Client: The target is a cupin domain-containing protein from Burkholderiaceae, possibly just one domain of it: MGLVTVDDRQRYAIDARDWMPMKIGEAALPGFFWIPVSGDESGAWASYWMKLEPGARSVMHRHGATELLLILEGVFSDADGADYHAGEVVTYAAGSTHSSYSATGCIVLVVTAADSRVAA

My starting binder is a nanobody: EVKLVESGGGLVQPGGSLRLSCAASGSNSRLHYTGWYRQTPGKQRDLVADISVGGRKKYGDSVKGRFTISRDNTKNTVYLQMNSLKPEDTAVYYCYGWNVFSGKYWGQGTQVTVSS

The two are predicted to dock like this:
């Protein structure tokens, strides 16, 4: 096993200047922002930081692949009333649909293999 | 969705330099990887260079040491500095990018010609 070199690792930190308004497909997600993090060049997986402003709510959307969220700050909520707090991880199976929101605002890390779609 | 706009191609003598730019715009226009491929007539596109959002750079063997890729996050723009150009660098250079939401995007291509 070879030692890790400078070229073998990359550091990521949130820079507030980098927040980009988010869409899923053509659907705008008001109050949702993202910053890309690492991903596999083949597209097997990618990751990004996601921020929800207080009161932001998504449209119903379908996950094209398993999606993992790690809550970093605040509270992330599903429309069925489930709340997730800092330090918690929630996963969504491929093919699942949901809408989500945050009353207080939140910041999460998302890891997924495929893009989400607006539910049909 | 994402638009990639290239600039900076042209005609240059052997040993000269050019700087290509690729500006990304549109919704979801942040890219996990951005870079250039090049294509000569009758051949497949070859990787020239790319850069990840975290700053990791990769170069094709034939350009290593002569070309430098860099990025300016404030302008959502990636640059390719091409030094010590040779006739074999003559090609159409295509900006390339991808992200998890939108998949792959290609620019329109810009011609680089290296000749006397």
């Amino acid at each position: 096993m070879g030692l890790v070199t400078v070229d073998d690792r990359q550091r990521y930190a949130i820079d507030a200047r980098d927040w980009m308004p988010m869409k899923i497909g053509e659907a705008a997600l008001p109050g949702f922002f993202w910053i890309p993090v690492s991903g596999d060049e083949s597209g097997a997986w990618a990751s990004y930081w996601m921020k929800l402003e207080p009161g932001a709510r998504s449209v119903m959307h379908r996950h094209g692949a398993t999606e993992l969220l790690l809550i970093l700050e605040g509270v992330f909520s599903d429309a069925d009333g489930a709340d997730y707090h800092a330090g918690e991880v929630v996963t969504y199976a491929a093919g699942s649909t949901h809408s989500s929101y945050s009353a207080t605002g939140c910041i999460v890390l998302v890891v997924t293999a495929a893009d989400s779609r607006v539910a049909a | 969705e994402v638009k990639l706009v290239e600039s900076g191609g042209g005609l240059v003598q052997p040993g000269g330099s050019l700087r290509l730019s690729c500006a990304a715009s549109g919704s979801n226009s942040r890219l996990h990887y951005t870079g250039w491929y090049r294509q000569t007539p009758g051949k497949q596109r070859d990787l020239v260079a790319d850069i990840s959002v975290g700053g990791r750079k990769k170069y094709g063997d034939s350009v290593k040491g002569r070309f430098t890729i860099s990025r300016d996050n404030t302008k959502n723009t990636v640059y390719l500095q091409m030094n010590s150009l040779k006739p074999e660098d003559t090609a159409v250079y295509y900006c390339y990018g991808w992200n998890v939401f939108s998949g792959k995007y290609w620019g329109q291509g810009t011609q680089v010609t290296v000749s006397s």

Where does it sit?

Consultant: It lies across target strands carrying Met20, Met22, Lys23, Trp34, Pro36 and Tyr48, and reaches loops carrying Gln10 and Glu41. Numbering is sequential along each chain, without an antibody scheme. Every structure and effect on binding here is computed, and none is measured.

Client: What does tryptophan 98 to leucine do in the binder's CDR3?

Consultant: It is predicted to diminish binding. Trp98 rests against target Gly43 and Ala46, whereas the leucine variant cannot be placed reliably. The broad ring may supply surface that leucine lacks. The starting sequence remains the working design.

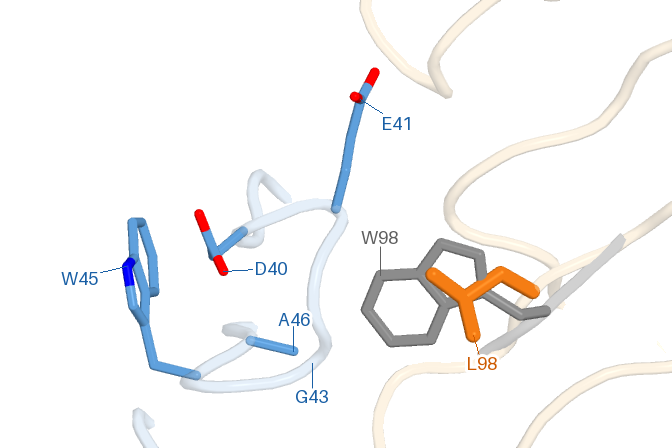
Tryptophan 98 to leucine, overlaid on the earlier pose, with the old side chain gray, the new one orange, and target residues including Gly43 and Ala46 blue. The close-ups each come from a single predicted structure, whose polar contacts are dashed; the discussion ignores those that don't recur across predictions.

Client: And leucine 31 to serine in CDR1, with valine 53 to serine in CDR2?

Consultant: This pair is predicted to boost binding and enters the working design. Position 31 only grazes target Pro36 either way. Ser53 keeps valine's packing against Pro36 and trades packing on target Val37 for a hydrogen bond to its backbone, while binder Arg56 gains contact with target Asp7. A hydroxyl plausibly suits that exposed backbone, but neither replacement can be credited alone.

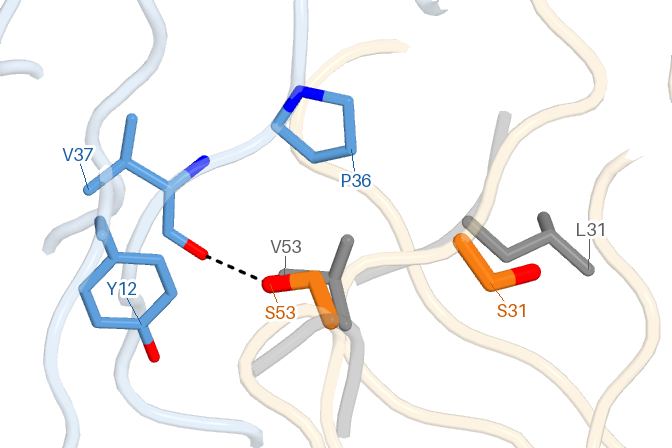
Valine 53 to serine and leucine 31 to serine, with target Tyr12, Pro36 and Val37.

Client: What about tryptophan 98 to tyrosine with valine 100 to phenylalanine, in CDR3?

Consultant: Binding is predicted to diminish sharply. In the working design, Trp98 now spreads over the target loop around Glu41, and Val100 nestles against target Ala46, Tyr48 and Ala114, its backbone bonded to that of Asp115. The variant has no dependable pose, and either replacement could be responsible.

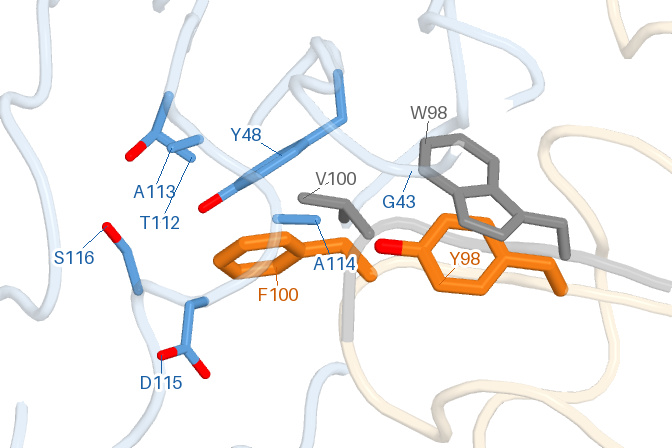
Valine 100 to phenylalanine and tryptophan 98 to tyrosine, with target Gly43, Tyr48, Ala114 and Asp115.

Client: How does glycine 55 to arginine fare in CDR2?

Consultant: It is predicted to boost binding, so it is kept. Both residues merely brush target Gln10. Binder Ser53 gains a hydrogen bond to the backbone of target Pro36, but the arginine's own contacts do not explain the result.

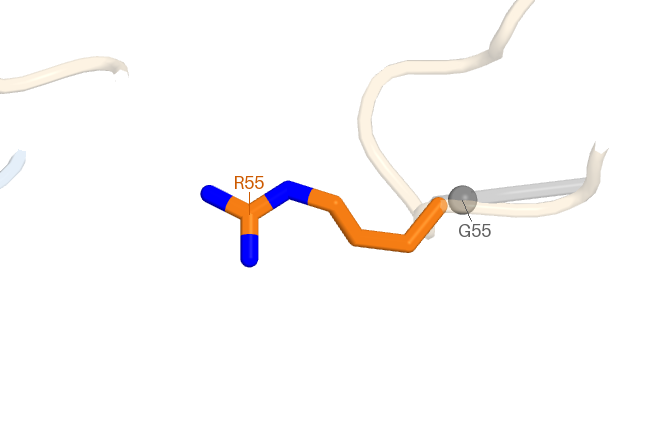
Glycine 55 to arginine, with no target residue close enough to be drawn.

Client: Serine 27 to tyrosine, in CDR1?

Consultant: That is predicted to diminish binding greatly. Ser27 has only glancing contact with target Lys23, and the variant finds no convincing placement. A bulky ring may be hard to accommodate there, though the contacts cannot confirm it.

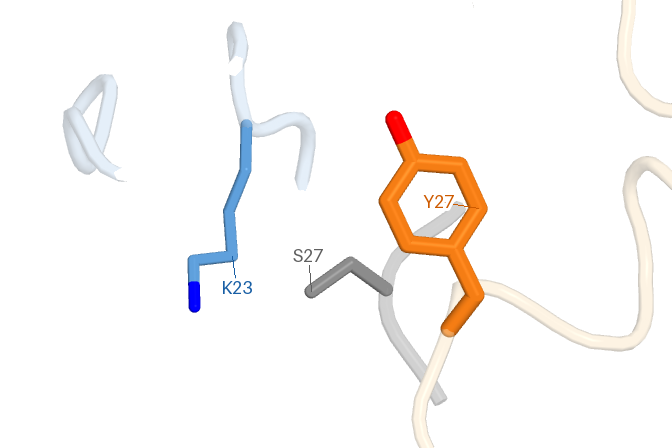
Serine 27 to tyrosine, overlaid on the earlier pose beside target Lys23.

Client: What happens with phenylalanine 101 to lysine in CDR3?

Consultant: The replacement is predicted to diminish binding. Phe101 lies against target Met22, Trp34 and Tyr48. Lysine reaches the same residues and adds a salt bridge to target Asp115, but that apparently does not compensate for taking an aromatic ring off a hydrophobic patch.

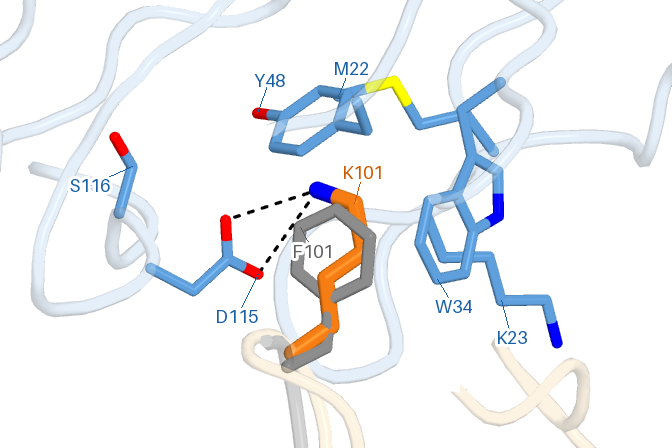
Phenylalanine 101 to lysine, with target Met22, Trp34, Tyr48 and Asp115.

Client: And serine 52 to tyrosine in CDR2?

Consultant: This one is predicted to boost binding and joins the working design. Serine hydrogen-bonds to target Gln10, whereas tyrosine packs against it. Binder Tyr33 lets go of target Gly39 and Glu41, binder Tyr96 gains a hydrogen bond to Glu41, and binder Ser27 engages target Lys23 and Gly25. The benefit may come from the ring's larger surface, this rearrangement, or both.

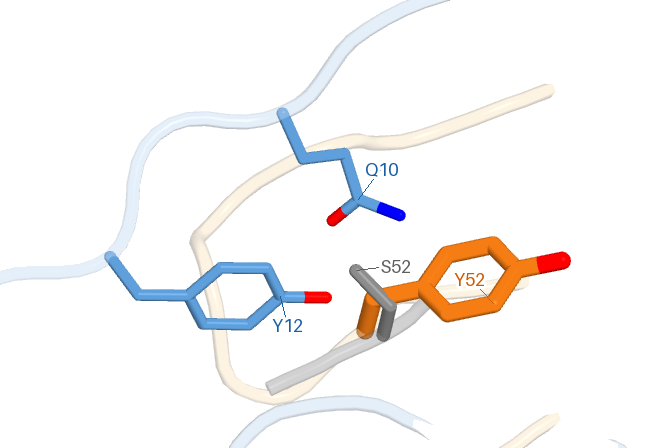
Serine 52 to tyrosine, with target Gln10 and Tyr12.

Client: What does tryptophan 98 to phenylalanine do?

Consultant: Predicted binding diminishes steeply. Trp98 now covers target Gly39, Asp40 and Glu41, while phenylalanine settles against Gly43, Ala46 and Ala114 instead. Binder Tyr96 also loses its hold on target Glu41. Being aromatic seems insufficient at this position.

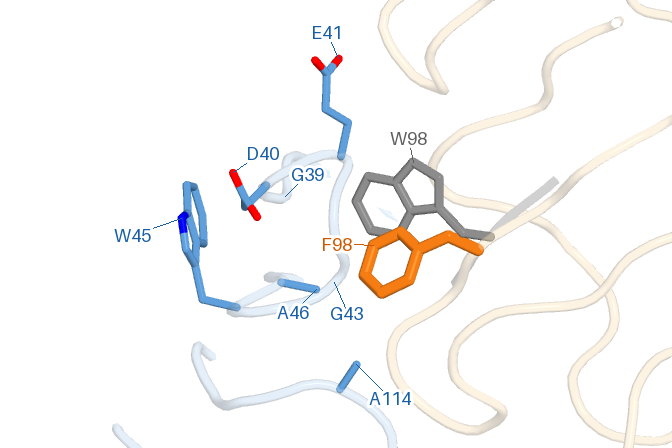
Tryptophan 98 to phenylalanine, with target Gly39, Asp40, Glu41, Gly43, Ala46 and Ala114.

Client: And tryptophan 98 to leucine, on the current working design?

Consultant: Again it is predicted to diminish binding, this time greatly. Leucine touches target Glu41 and Gly43 but misses Gly39 and Asp40, and binder Arg30 and Asn73 lose their hydrogen bonds to target Asp18. Tryptophan's large double ring probably helps seat the wider interface.

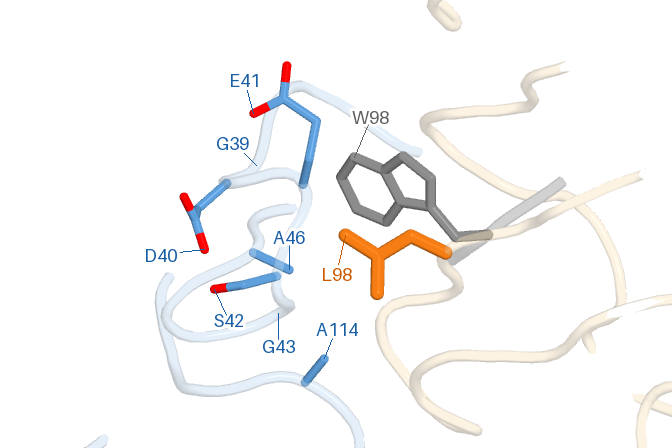
Tryptophan 98 to leucine, with target Gly39, Asp40, Glu41 and Gly43.

Client: How about arginine 30 to phenylalanine in CDR1, with tyrosine 96 to leucine in CDR3?

Consultant: Together they are predicted to diminish binding severely. Arg30 hydrogen-bonds to the backbone of target Asp18 and lies along Met20, Trp34 and Pro36, while Tyr96 bonds to and packs against target Glu41. Neither new side chain can form hydrogen bonds, but the variant yields no trustworthy pose, and it cannot separate the two effects.

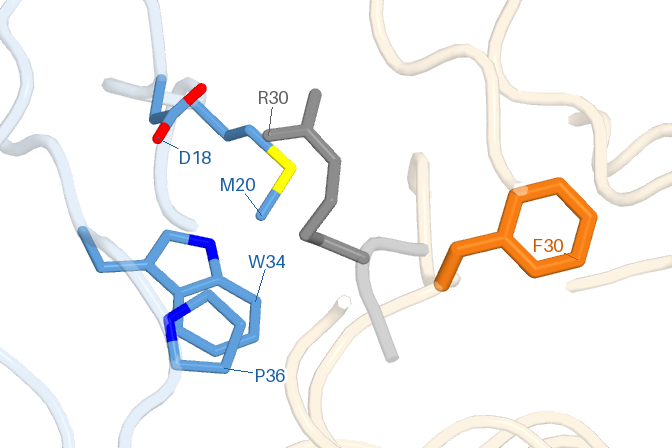
Arginine 30 to phenylalanine, with target Asp18, Met20, Trp34 and Pro36.

Client: Tyrosine 52 to glycine?

Consultant: Binding is predicted to diminish. The packing against target Gln10 disappears, and glycine makes no lasting contact. Binder Tyr96 also releases target Glu41, while binder Tyr33 regains its bond to target Gly39. This partly reverses the earlier rearrangement, suggesting that the ring supports it.

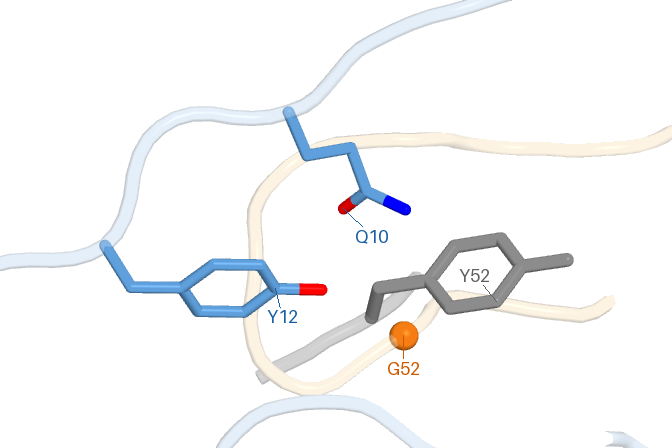
Tyrosine 52 to glycine, with target Gln10 and Tyr12.

Client: What of histidine 32 to phenylalanine in CDR1?

Consultant: It is predicted to diminish binding by a wide margin. His32 fits against target Pro36 and Ser38 and hydrogen-bonds to the backbone of Ser47. Phenylalanine has no ring nitrogen for that bond, which may be why the variant's placement is uncertain.

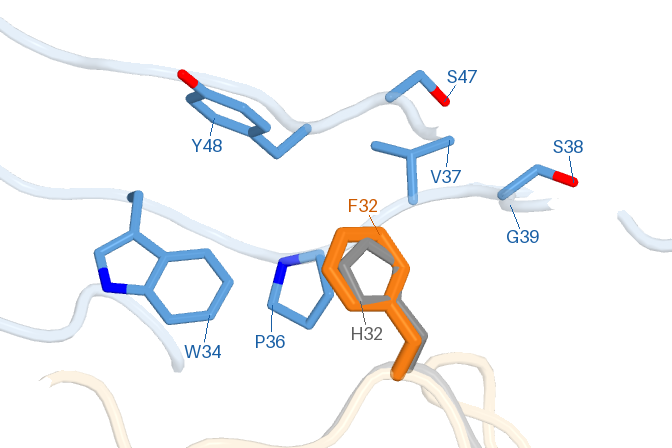
Histidine 32 to phenylalanine, with target Pro36, Ser38 and Ser47.

Client: And tyrosine 96 to leucine by itself?

Consultant: Alone, it is predicted to diminish binding. Leucine keeps neither tyrosine's hydrogen bond nor its packing with target Glu41, and binder Trp98 and Lys104 lose that glutamate too. The drop is smaller than for the earlier pair, implying that phenylalanine at position 30 adds harm there.

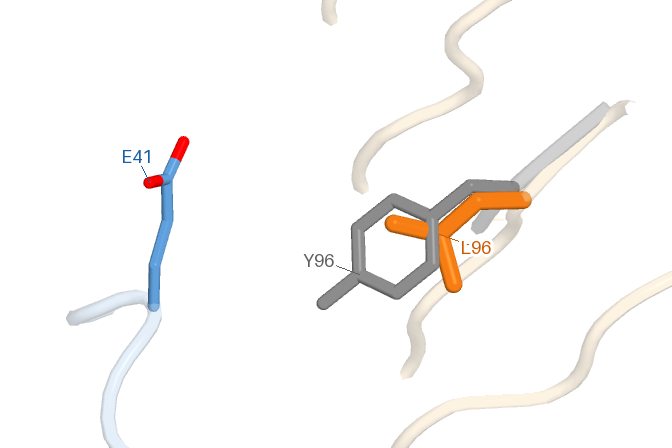
Tyrosine 96 to leucine, with target Glu41.

Client: What does lysine 104 to aspartate do in CDR3?

Consultant: The prediction is sharply diminished binding. Lys104 leans on target Glu41, whereas aspartate holds no stable contact. The pose shifts, and binder Tyr52 leaves target Gln10. Repulsion between the new negative charge and the acidic loop around Glu41 is a plausible cause.

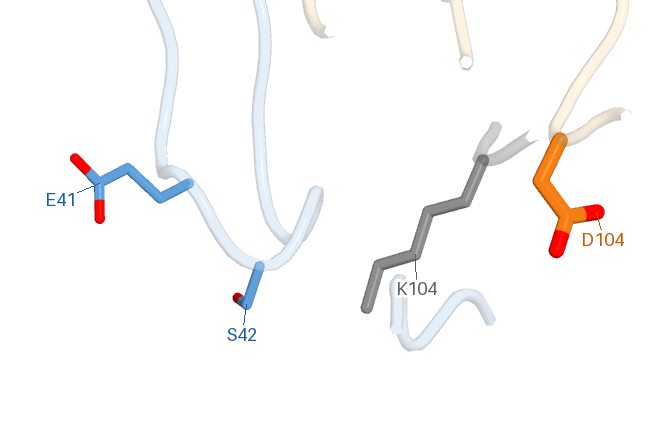
Lysine 104 to aspartate, with target Glu41 and Ser42.

Client: Asparagine 99 to glycine, also in CDR3?

Consultant: This is predicted to diminish binding greatly. Asn99 sits against target Trp34, and the glycine variant has no reliable docking position. Removing the side chain may both cost that contact and loosen the loop carrying binder Trp98 and Phe101.

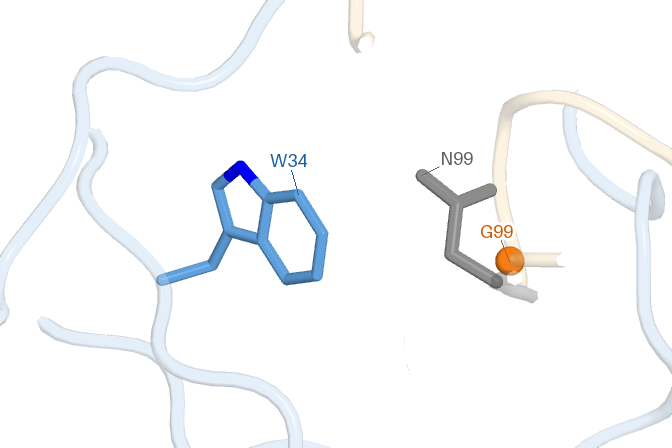
Asparagine 99 to glycine, with target Trp34.

Client: How about serine 27 to aspartate in CDR1, with glycine 54 to methionine in CDR2?

Consultant: The combination is predicted to diminish binding. Ser27 touches target Lys23 and hydrogen-bonds to Glu26 and the Gly25 backbone. Aspartate gains a salt bridge to Lys23, but loses those bonds and puts its charge near the similarly negative Glu26. Gly54 skims target Gln10, Arg11 and Tyr12, while methionine meets target Asp18, and binder Ser53 stops packing against target Pro36. Either replacement could carry the cost.

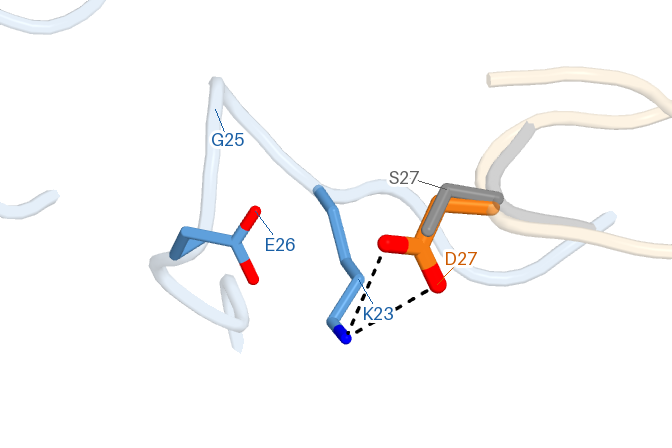
Serine 27 to aspartate, with target Lys23, Gly25 and Glu26.

Client: And arginine 30 to isoleucine?

Consultant: Binding is predicted to diminish heavily. Isoleucine still contacts target Met20 and Pro36, but loses Trp34 and the bond to the Asp18 backbone, and the pose moves. The site seems to favor arginine's long stem and polar tip over a purely hydrophobic side chain.

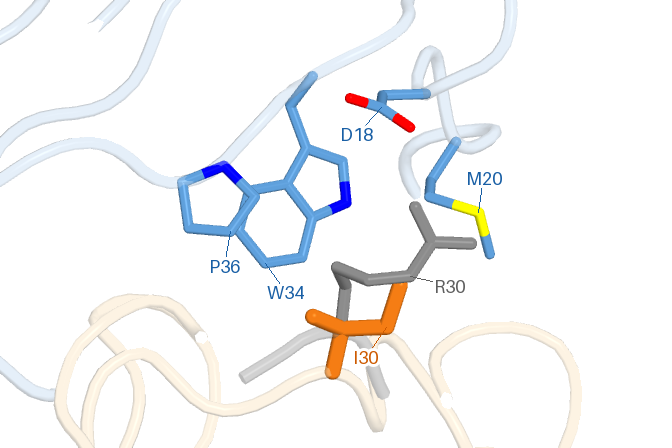
Arginine 30 to isoleucine, with target Asp18, Met20, Trp34 and Pro36.

Client: Which design comes out best overall?

Consultant: The one carrying leucine 31 to serine, serine 52 to tyrosine, valine 53 to serine and glycine 55 to arginine. Together these are predicted to boost binding greatly over the start, with a confidently modelled interface. Its sequence is: EVKLVESGGGLVQPGGSLRLSCAASGSNSRSHYTGWYRQTPGKQRDLVADIYSGRRKKYGDSVKGRFTISRDNTKNTVYLQMNSLKPEDTAVYYCYGWNVFSGKYWGQGTQVTVSS

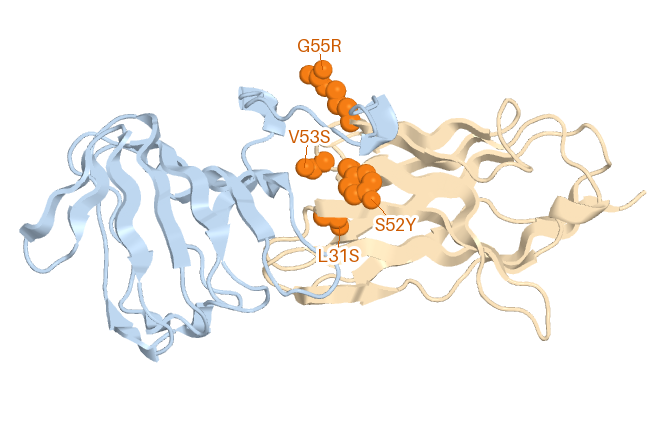
The whole final complex, with the target pale blue, the binder pale orange, and side chains that differ from the start as orange spheres.

Client: So what does this target want from a binder?

Consultant: In CDR3, the predictions favor tryptophan at 98, a hydrogen-bonding tyrosine at 96 and lysine at 104, all gathered around target Glu41. They also favor Asn99 against target Trp34, and an aromatic ring at 101 on the target's Met22, Trp34 and Tyr48 patch.

In CDR1, they favor side chains that both pack and bond to the target's backbone, namely Arg30 and His32, with a small serine at 27. In CDR2, they favor tyrosine at 52 against target Gln10. Ser53 bonds to the target's backbone at Pro36 and Val37, though its benefit is seen only together with binder Ser31, and binder Arg55 is favored without a clear contact.

They argue against shrinking binder position 98, putting glycine at 52 or 99, adding bulk at 27, placing an acid at 104, or swapping the hydrogen-bonding side chains at 30, 32 and 96 for purely hydrophobic ones. Nor do they favor a new salt bridge at the expense of the ring at 101.